The binder covers a surface of a YhbY family RNA-binding protein, from a Candidatus Bathyarchaeota archaeon, where an alanine-rich helix lies beside a β-strand and part of the N-terminal region. The binder is a nanobody of 122 residues, numbered sequentially along its chain and not by an antibody scheme. All structures and binding outcomes here are computed, and none has been tested by experiment.

Target sequence: MRGGQKISDVKGEGPSKKKFRRLSERSASAKPKIWVGKAGLTDEFITQLKKQLKVDKLVKVKVQKSFASVHGMNEITGAAAAATGAYVIDVRGRTFTLYREKDDVSETS

Starting nanobody sequence: QVQLVESGGGLVQAGGSLRLSCAASGLTDRILAMGWFRQAPGKEREFVAAIGWGGTTVYADSVKGRFTISRDNSKNTQYLQMNSLKPEDTAVYYCAALVRLSETSPGGFWYWGQGTQVTVSS

Modelled complex:
């Protein structure tokens, strides 16, 4: 059965206020795991980001200065979050942090 | 609350074109990005295209060169122009918007449309 969110059931999703705060605290101390280079949000990058989100759920991304100066961090973050189905936890300097909610193991479908 | 209304799906022959639209209403001043996902029967939902608030676009490799996402900022409407359609593009297409949790929070919620069917016959 498909992992993650059901297509027909959900509008307006995100971590609870309390969970969001805890994720933000974890994000503040996290080190970047992957980088957006001058080529931007390539297919290879998005594939890597999806894989990392499955493993770690919370992933901090660093954006190369040249790319960030042209496109703006909120714009880059929004596009990356959309591409991966992730929630945005934080945007700070040239980093952004994404979180992808995982279904609990007790629900099979 | 954000409401997303999709339109433009339908049946089309391979090689043909369709244009999907998605209009957002509600808390639209908090939208960080809009985009499209699709899901074929028996498969996981997959990313198609997204556009950030400032205009940066991202495409899935399978649609690059054939699909173009755009946005009308004054109407909070996004469009997906789909050209050179193939049978493997057949899926339910979902409009999505990433919307900030609050004016002071960098994080956000995903809002999803109900989906629109695109069927490409050979």

In the starting model, CDR2 meets the target helix at Glu75, while the framework covers target Ala82 and Ala83. CDR3 forms backbone hydrogen bonds with target Val88 and Gly12. Each design mutates the baseline, meaning the best nanobody so far, and is compared with it.

## Design 1: A50L

Swapping in A50L is predicted to make the nanobody a weaker binder. Ala50 in CDR2 only grazes target Ala82, and with leucine the complex cannot be modelled reliably. There may be too little room against the helix for a larger side chain, and alanine stays.

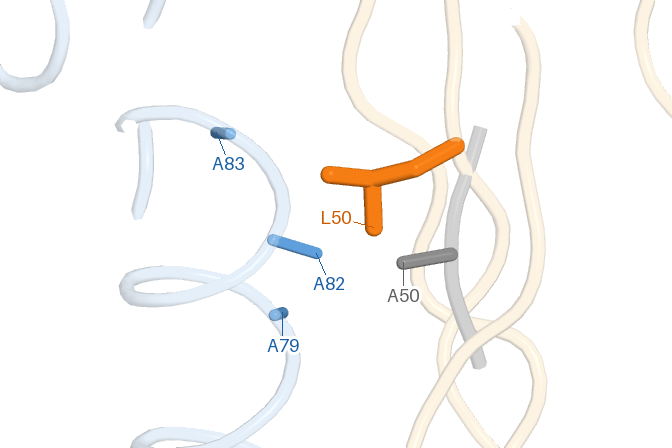
A50L beside target Ala79, Ala82 and Ala83, with the old side chain gray, the new one orange and target residues blue. These views use one predicted model apiece and draw its polar contacts as dashes; the discussion ignores those that don't recur across predictions.

## Design 2: P106I

In a word, predicted binding with P106I is worse. Pro106 in CDR3 rests against target Asp90, whereas the isoleucine variant has no dependable placement. Proline restricts the backbone and may hold the loop in a shape that suits the strand. It is retained.

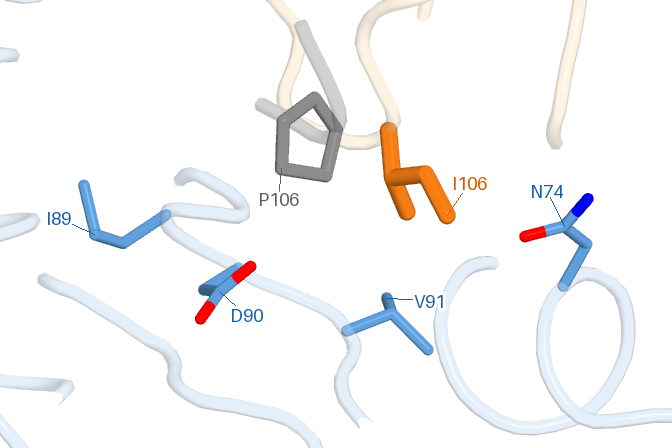
P106I with target Asn74, Ile89, Asp90 and Val91.

## Design 3: Y59F

For the Y59F variant, predicted affinity stays about level with the baseline. Either ring at this CDR2 position only brushes target Asp43, suggesting that the hydroxyl contributes little. Elsewhere, binder Trp112 gains a hydrogen bond to target Glu13, while binder Glu44 nears the like charge of target Glu107. The baseline is unchanged.

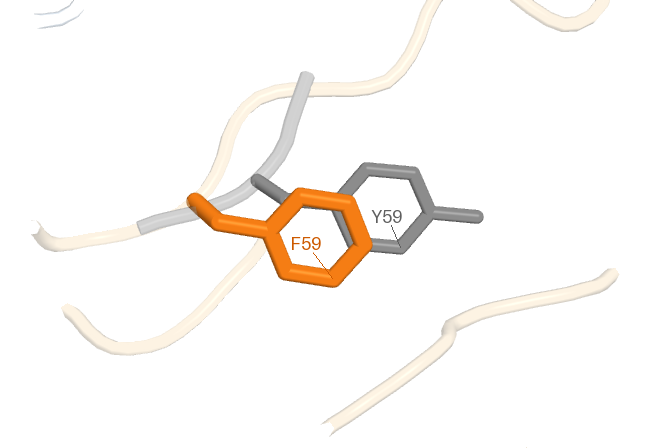
Y59F, with no target residue near enough to be drawn.

## Design 4: G52A

The predicted affinity conferred by G52A exceeds that of the baseline. Gly52 in CDR2 scarcely reaches target Glu75, but alanine sits against both Glu75 and Ala79, so its methyl group probably fills a small gap. The nanobody also shifts: its Val58 reaches target Ala83, its Phe109 reaches target Pro15 and Phe20, and its Trp110 leaves target Ala81. G52A is carried forward.

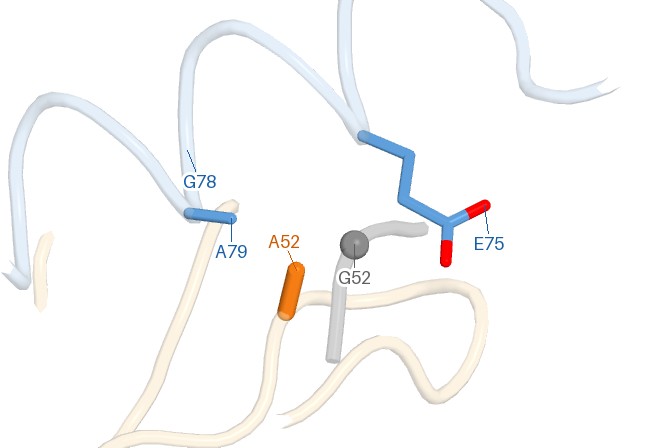
G52A with target Glu75, Gly78 and Ala79.

## Design 5: W110D

The prediction for W110D is that binding is sharply down. In the baseline, Trp110 of CDR3 lies against target Ala82 and Tyr87 and hydrogen-bonds to the backbones of target Glu13 and Ala86. The variant yields no trustworthy complex, plausibly because a short, charged side chain cannot cover this largely nonpolar patch. The mutation is dropped.

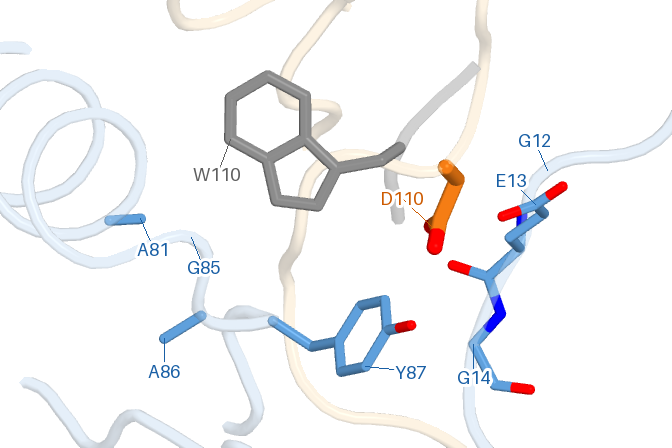
W110D, laid onto the earlier design's pose, with target Glu13, Ala81, Ala86 and Tyr87.

## Design 6: G107Y

Introducing G107Y is expected to weaken binding. Gly107 in CDR3 makes only marginal contact with target Phe20, Val88 and Ile89. Tyrosine leans on Phe20, but the nanobody shifts, and its Phe37, Leu101 and Pro106 lose target Gly85, Phe20 and Val91, respectively. These losses appear to outweigh the gain, and glycine stays.

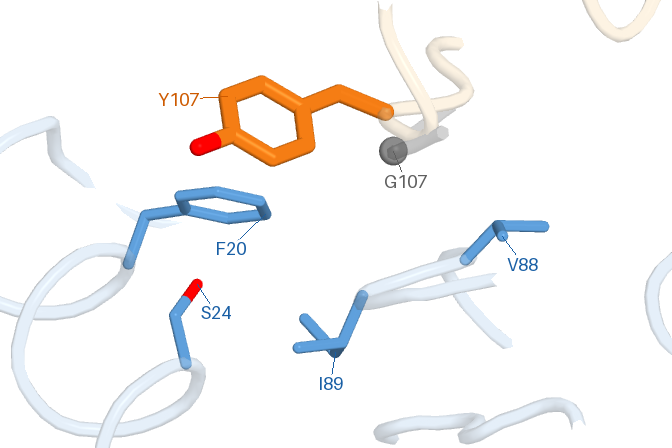
G107Y with target Phe20, Ser24, Val88 and Ile89.

## Design 7: A52E

Put briefly, modelled binding with A52E is far worse. Binder Ala52 fits against target Glu75 and Ala79, while the glutamate variant cannot be placed with confidence. Crowding and repulsion from Glu75 are both plausible causes. Alanine is kept.

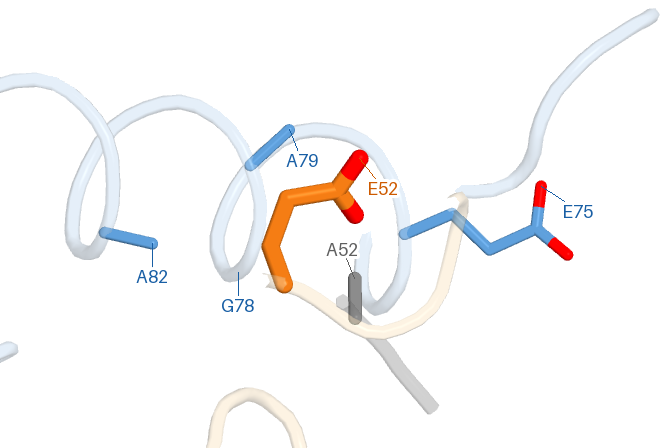
A52E with target Glu75, Gly78, Ala79 and Ala82.

## Design 8: L101K

For L101K, computed affinity remains roughly level. Lysine at this CDR3 position contacts target Phe20 as leucine does, presumably through its aliphatic stem. Binder Phe109 loses target Tyr87 and binder Tyr111 loses target Val10, at no evident net cost. The baseline keeps leucine.

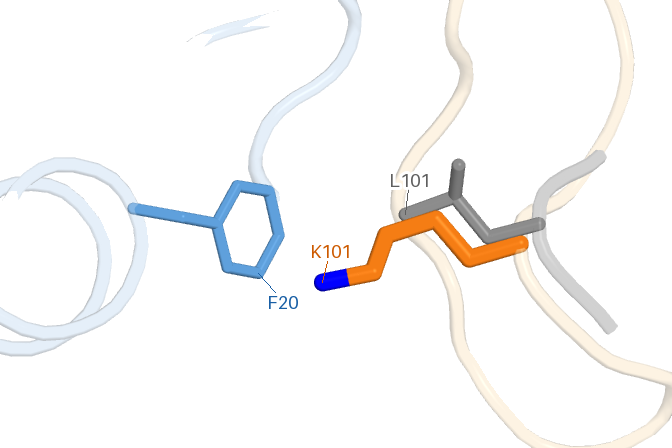
L101K with target Phe20.

## Design 9: L32Y

The affinity predicted for L32Y far exceeds that of the baseline. Leu32 in CDR1 touches target Asn74, and tyrosine keeps this contact while extending to target Gly78 and Val88. Because glycine has no side chain, Gly78 probably leaves a hollow where a flat ring can bridge helix and strand. Although binder Phe109 loses target Tyr87, L32Y joins G52A in the baseline.

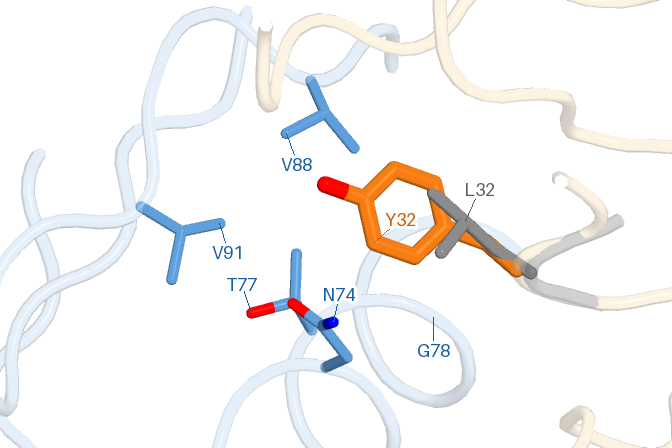
L32Y with target Asn74, Gly78 and Val88.

## Design 10: F109Y

The call for F109Y is that predicted binding is essentially flat. Both rings at this CDR3 position lie against target Glu13, Gly14, Pro15 and Phe20. Tyrosine adds a hydrogen bond to the Pro15 backbone, which may only repay the cost of removing water from the hydroxyl. Phenylalanine stays.

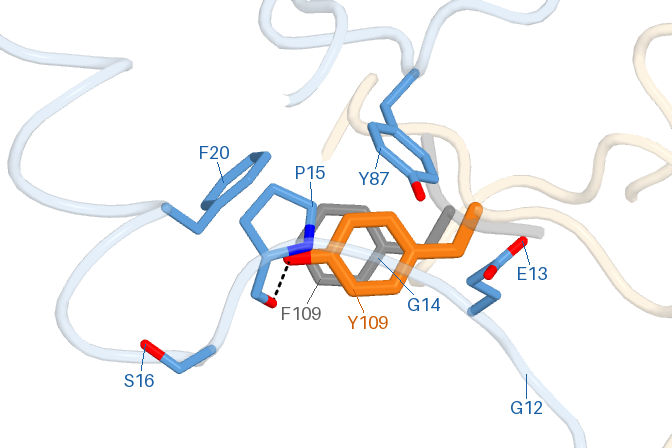
F109Y with target Glu13, Gly14, Pro15 and Phe20.

## Design 11: G107W

Swapping in G107W is predicted to leave an about equally good binder. Where glycine makes only glancing contact, tryptophan presses against target Phe20, Arg21 and Ile89 and hydrogen-bonds to target Ser24 and the Ile89 backbone. However, binder Val58, Leu101 and Phe109 lose target Ala83, Phe20 and Gly14, respectively. As with tyrosine, bulk here seems to displace other contacts, though this time the exchange is even. The mutation is not adopted.

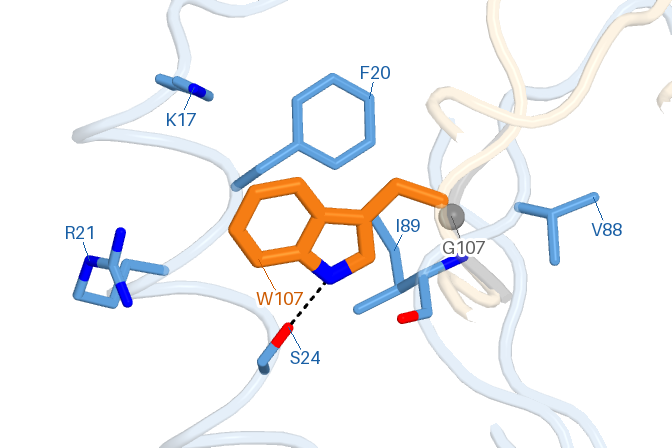
G107W with target Phe20, Arg21, Ser24 and Ile89.

## Design 12: A52I

In short, predicted binding with A52I is much worse. Isoleucine retains alanine's contacts with target Glu75 and Ala79 and adds Gly78, while binder Val58 gains target Ala79 and binder Phe109 gains target Tyr87. Yet binder Tyr32 loses target Gly78 and Val88, and binder Ala33 also loses Gly78. The branched side chain probably crowds CDR1 out of its place, and alanine remains.

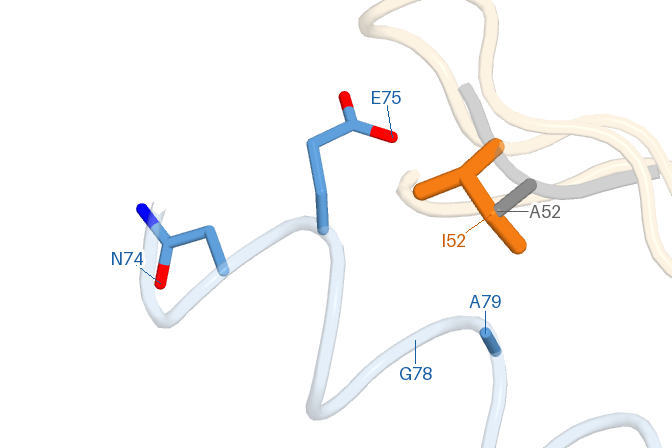
A52I with target Glu75, Gly78 and Ala79.

## Design 13: W110Y

For the W110Y variant, predicted affinity rises relative to the baseline. The hydrogen bonds to the backbones of target Glu13 and Ala86 persist, as does contact with target Tyr87. Tyrosine gives up target Ala82, settles against Gly85 and Ala86, and adds a hydrogen bond to the Ala81 backbone. Binder Tyr111 also gains a bond to the backbone of target Gly12.

A smaller ring tipped with a hydroxyl appears to suit the exposed backbone at the end of the helix. W110Y is carried forward with G52A and L32Y.

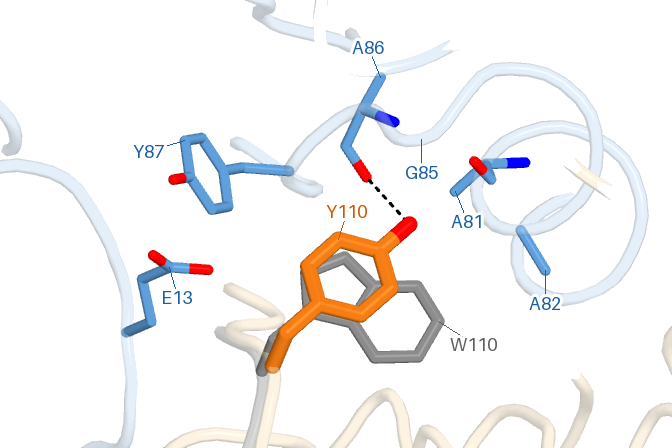
W110Y with target Ala81, Gly85, Ala86 and Tyr87.

## Design 14: Y32W

The computed affinity of Y32W trails the baseline by a wide margin. Tyrosine rests on target Asn74, Gly78 and Val88. Tryptophan keeps Gly78 and Val88, adds target Thr77 and Val91, and hydrogen-bonds to the Asn74 backbone. Elsewhere, binder Asp61 comes against the like-charged target Asp43, and binder Tyr111 loses its bond to target Gly12. These contacts do not readily explain so large a decline. Tyrosine is kept.

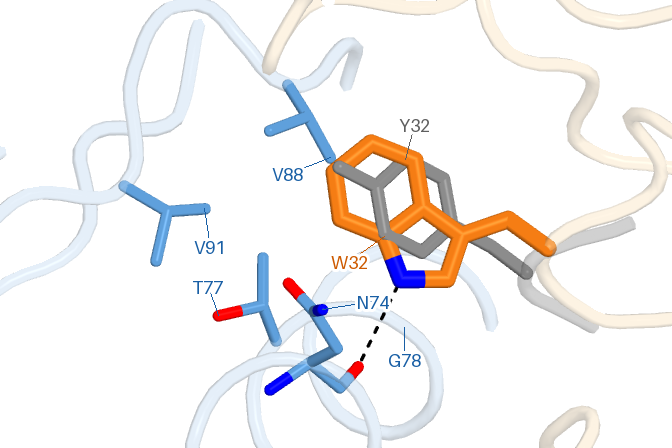
Y32W with target Asn74, Thr77, Gly78, Val88 and Val91.

## Design 15: Y111R

The prediction for Y111R puts binding steeply down. Tyr111 in CDR3 lies along target Lys11 and Gly12 and hydrogen-bonds to their backbones. Arginine exchanges all of this for a salt bridge with target Glu13, which apparently cannot replace a close fit to the loop. The mutation is discarded.

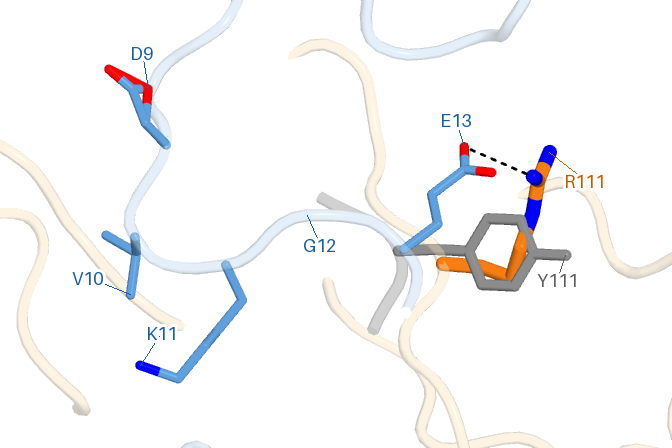
Y111R with target Lys11, Gly12 and Glu13.

## Design 16: F109L

Introducing F109L is expected to give a weaker binder. Phenylalanine spans target Gly12 through Pro15 and reaches Phe20, whereas leucine retains only Gly14. The nanobody shifts, its Leu98 gaining target Val88 and its Tyr111 losing the bond to target Gly12. Since tyrosine is tolerated here, a broad aromatic face seems to be what matters. Phenylalanine remains.

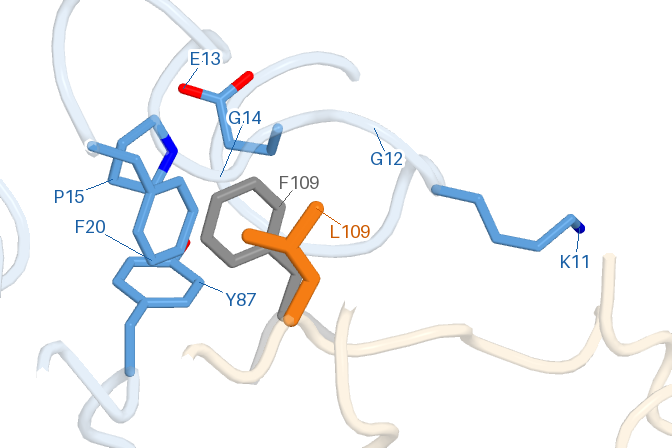
F109L with target Gly12, Glu13, Gly14, Pro15 and Phe20.

## Design 17: L101I

In a word, the predicted effect of L101I is neutral. Isoleucine preserves the contact with target Phe20, as lysine does, which suggests a permissive position. Binder Leu98 gains target Val88, and binder Glu44 is no longer near the like charge of target Asp103. The baseline is unchanged.

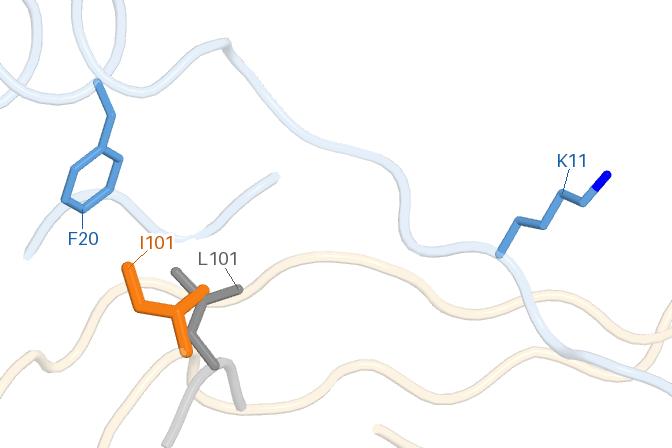
L101I with target Lys11 and Phe20.

## Design 18: A52G

For the A52G reversion, modelled affinity falls. Alanine's contact with target Glu75 dwindles to a faint touch, and binder Tyr111 loses its bond to target Gly12. The backbone of binder Trp53 gains a hydrogen bond to Glu75 and binder Leu98 reaches target Gly78, apparently without compensating. Alanine is kept, its advantage holding in this later background too.

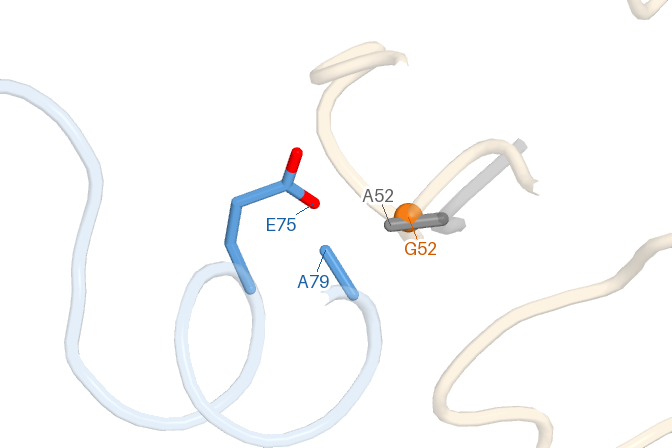
A52G with target Glu75 and Ala79.

## Design 19: Y111S

The predicted affinity conferred by Y111S lags far behind the baseline. Serine loses tyrosine's hold on target Lys11 and Gly12 and makes no lasting contact of its own. Binder Trp112 gains target Gly12, but target Glu13 loses its contact with binder Phe109 and its hydrogen bonds with binder Tyr110 and Trp112. Tyr111 may therefore also steady the target loop for its neighbours, and it is retained.

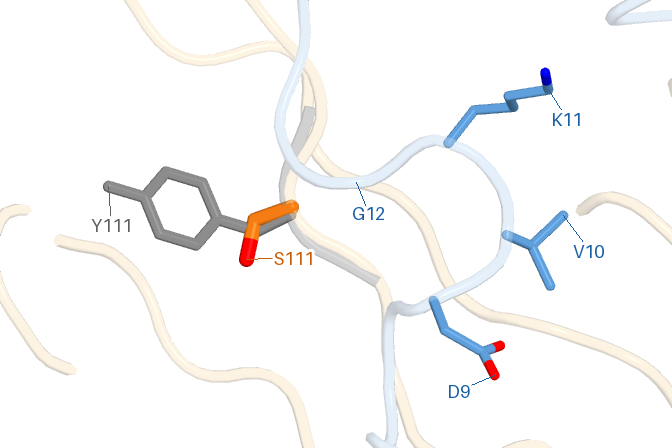
Y111S with target Asp9, Val10, Lys11 and Gly12.

## The resulting interface

The best design overall is Design 13, L32Y/G52A/W110Y. It is predicted to bind far better than the starting nanobody, and its interface is modelled with confidence.

Final sequence: QVQLVESGGGLVQAGGSLRLSCAASGLTDRIYAMGWFRQAPGKEREFVAAIAWGGTTVYADSVKGRFTISRDNSKNTQYLQMNSLKPEDTAVYYCAALVRLSETSPGGFYYWGQGTQVTVSS

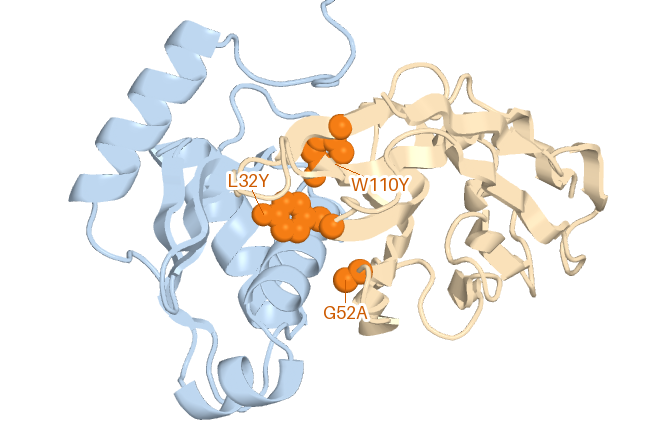
The whole final complex, with the target pale blue, the binder pale orange and the side chains that differ from the start as orange spheres.

The predictions favor aromatic side chains of the appropriate size laid over the target's small residues and exposed backbone. Binder position 32 does best with tyrosine bridging helix and strand, and position 110 with tyrosine bonding to the end of the helix. Along the target's N-terminal loop, binder position 109 accepts phenylalanine or tyrosine, and position 111 strongly prefers tyrosine to arginine or serine.

Close to the helix, the models favor alanine at binder positions 50 and 52. Beside the strand, they favor keeping binder Pro106 and show no net benefit from enlarging Gly107. Binder positions 59 and 101 tolerate the mutations tried. The hydrogen bonds from CDR2 to target Glu75, the backbone pairing of binder Gly108 with target Val88, and the salt bridge from binder Lys64 to target Asp43 appear in both starting and final models, though no design tests them directly.

The predictions argue against acidic residues at binder positions 52 and 110, added bulk at 50 and 52, tryptophan at 32, and removal of the rings at 109 to 111. They favor side chains that fill the available space while leaving the main neighbouring contacts in place.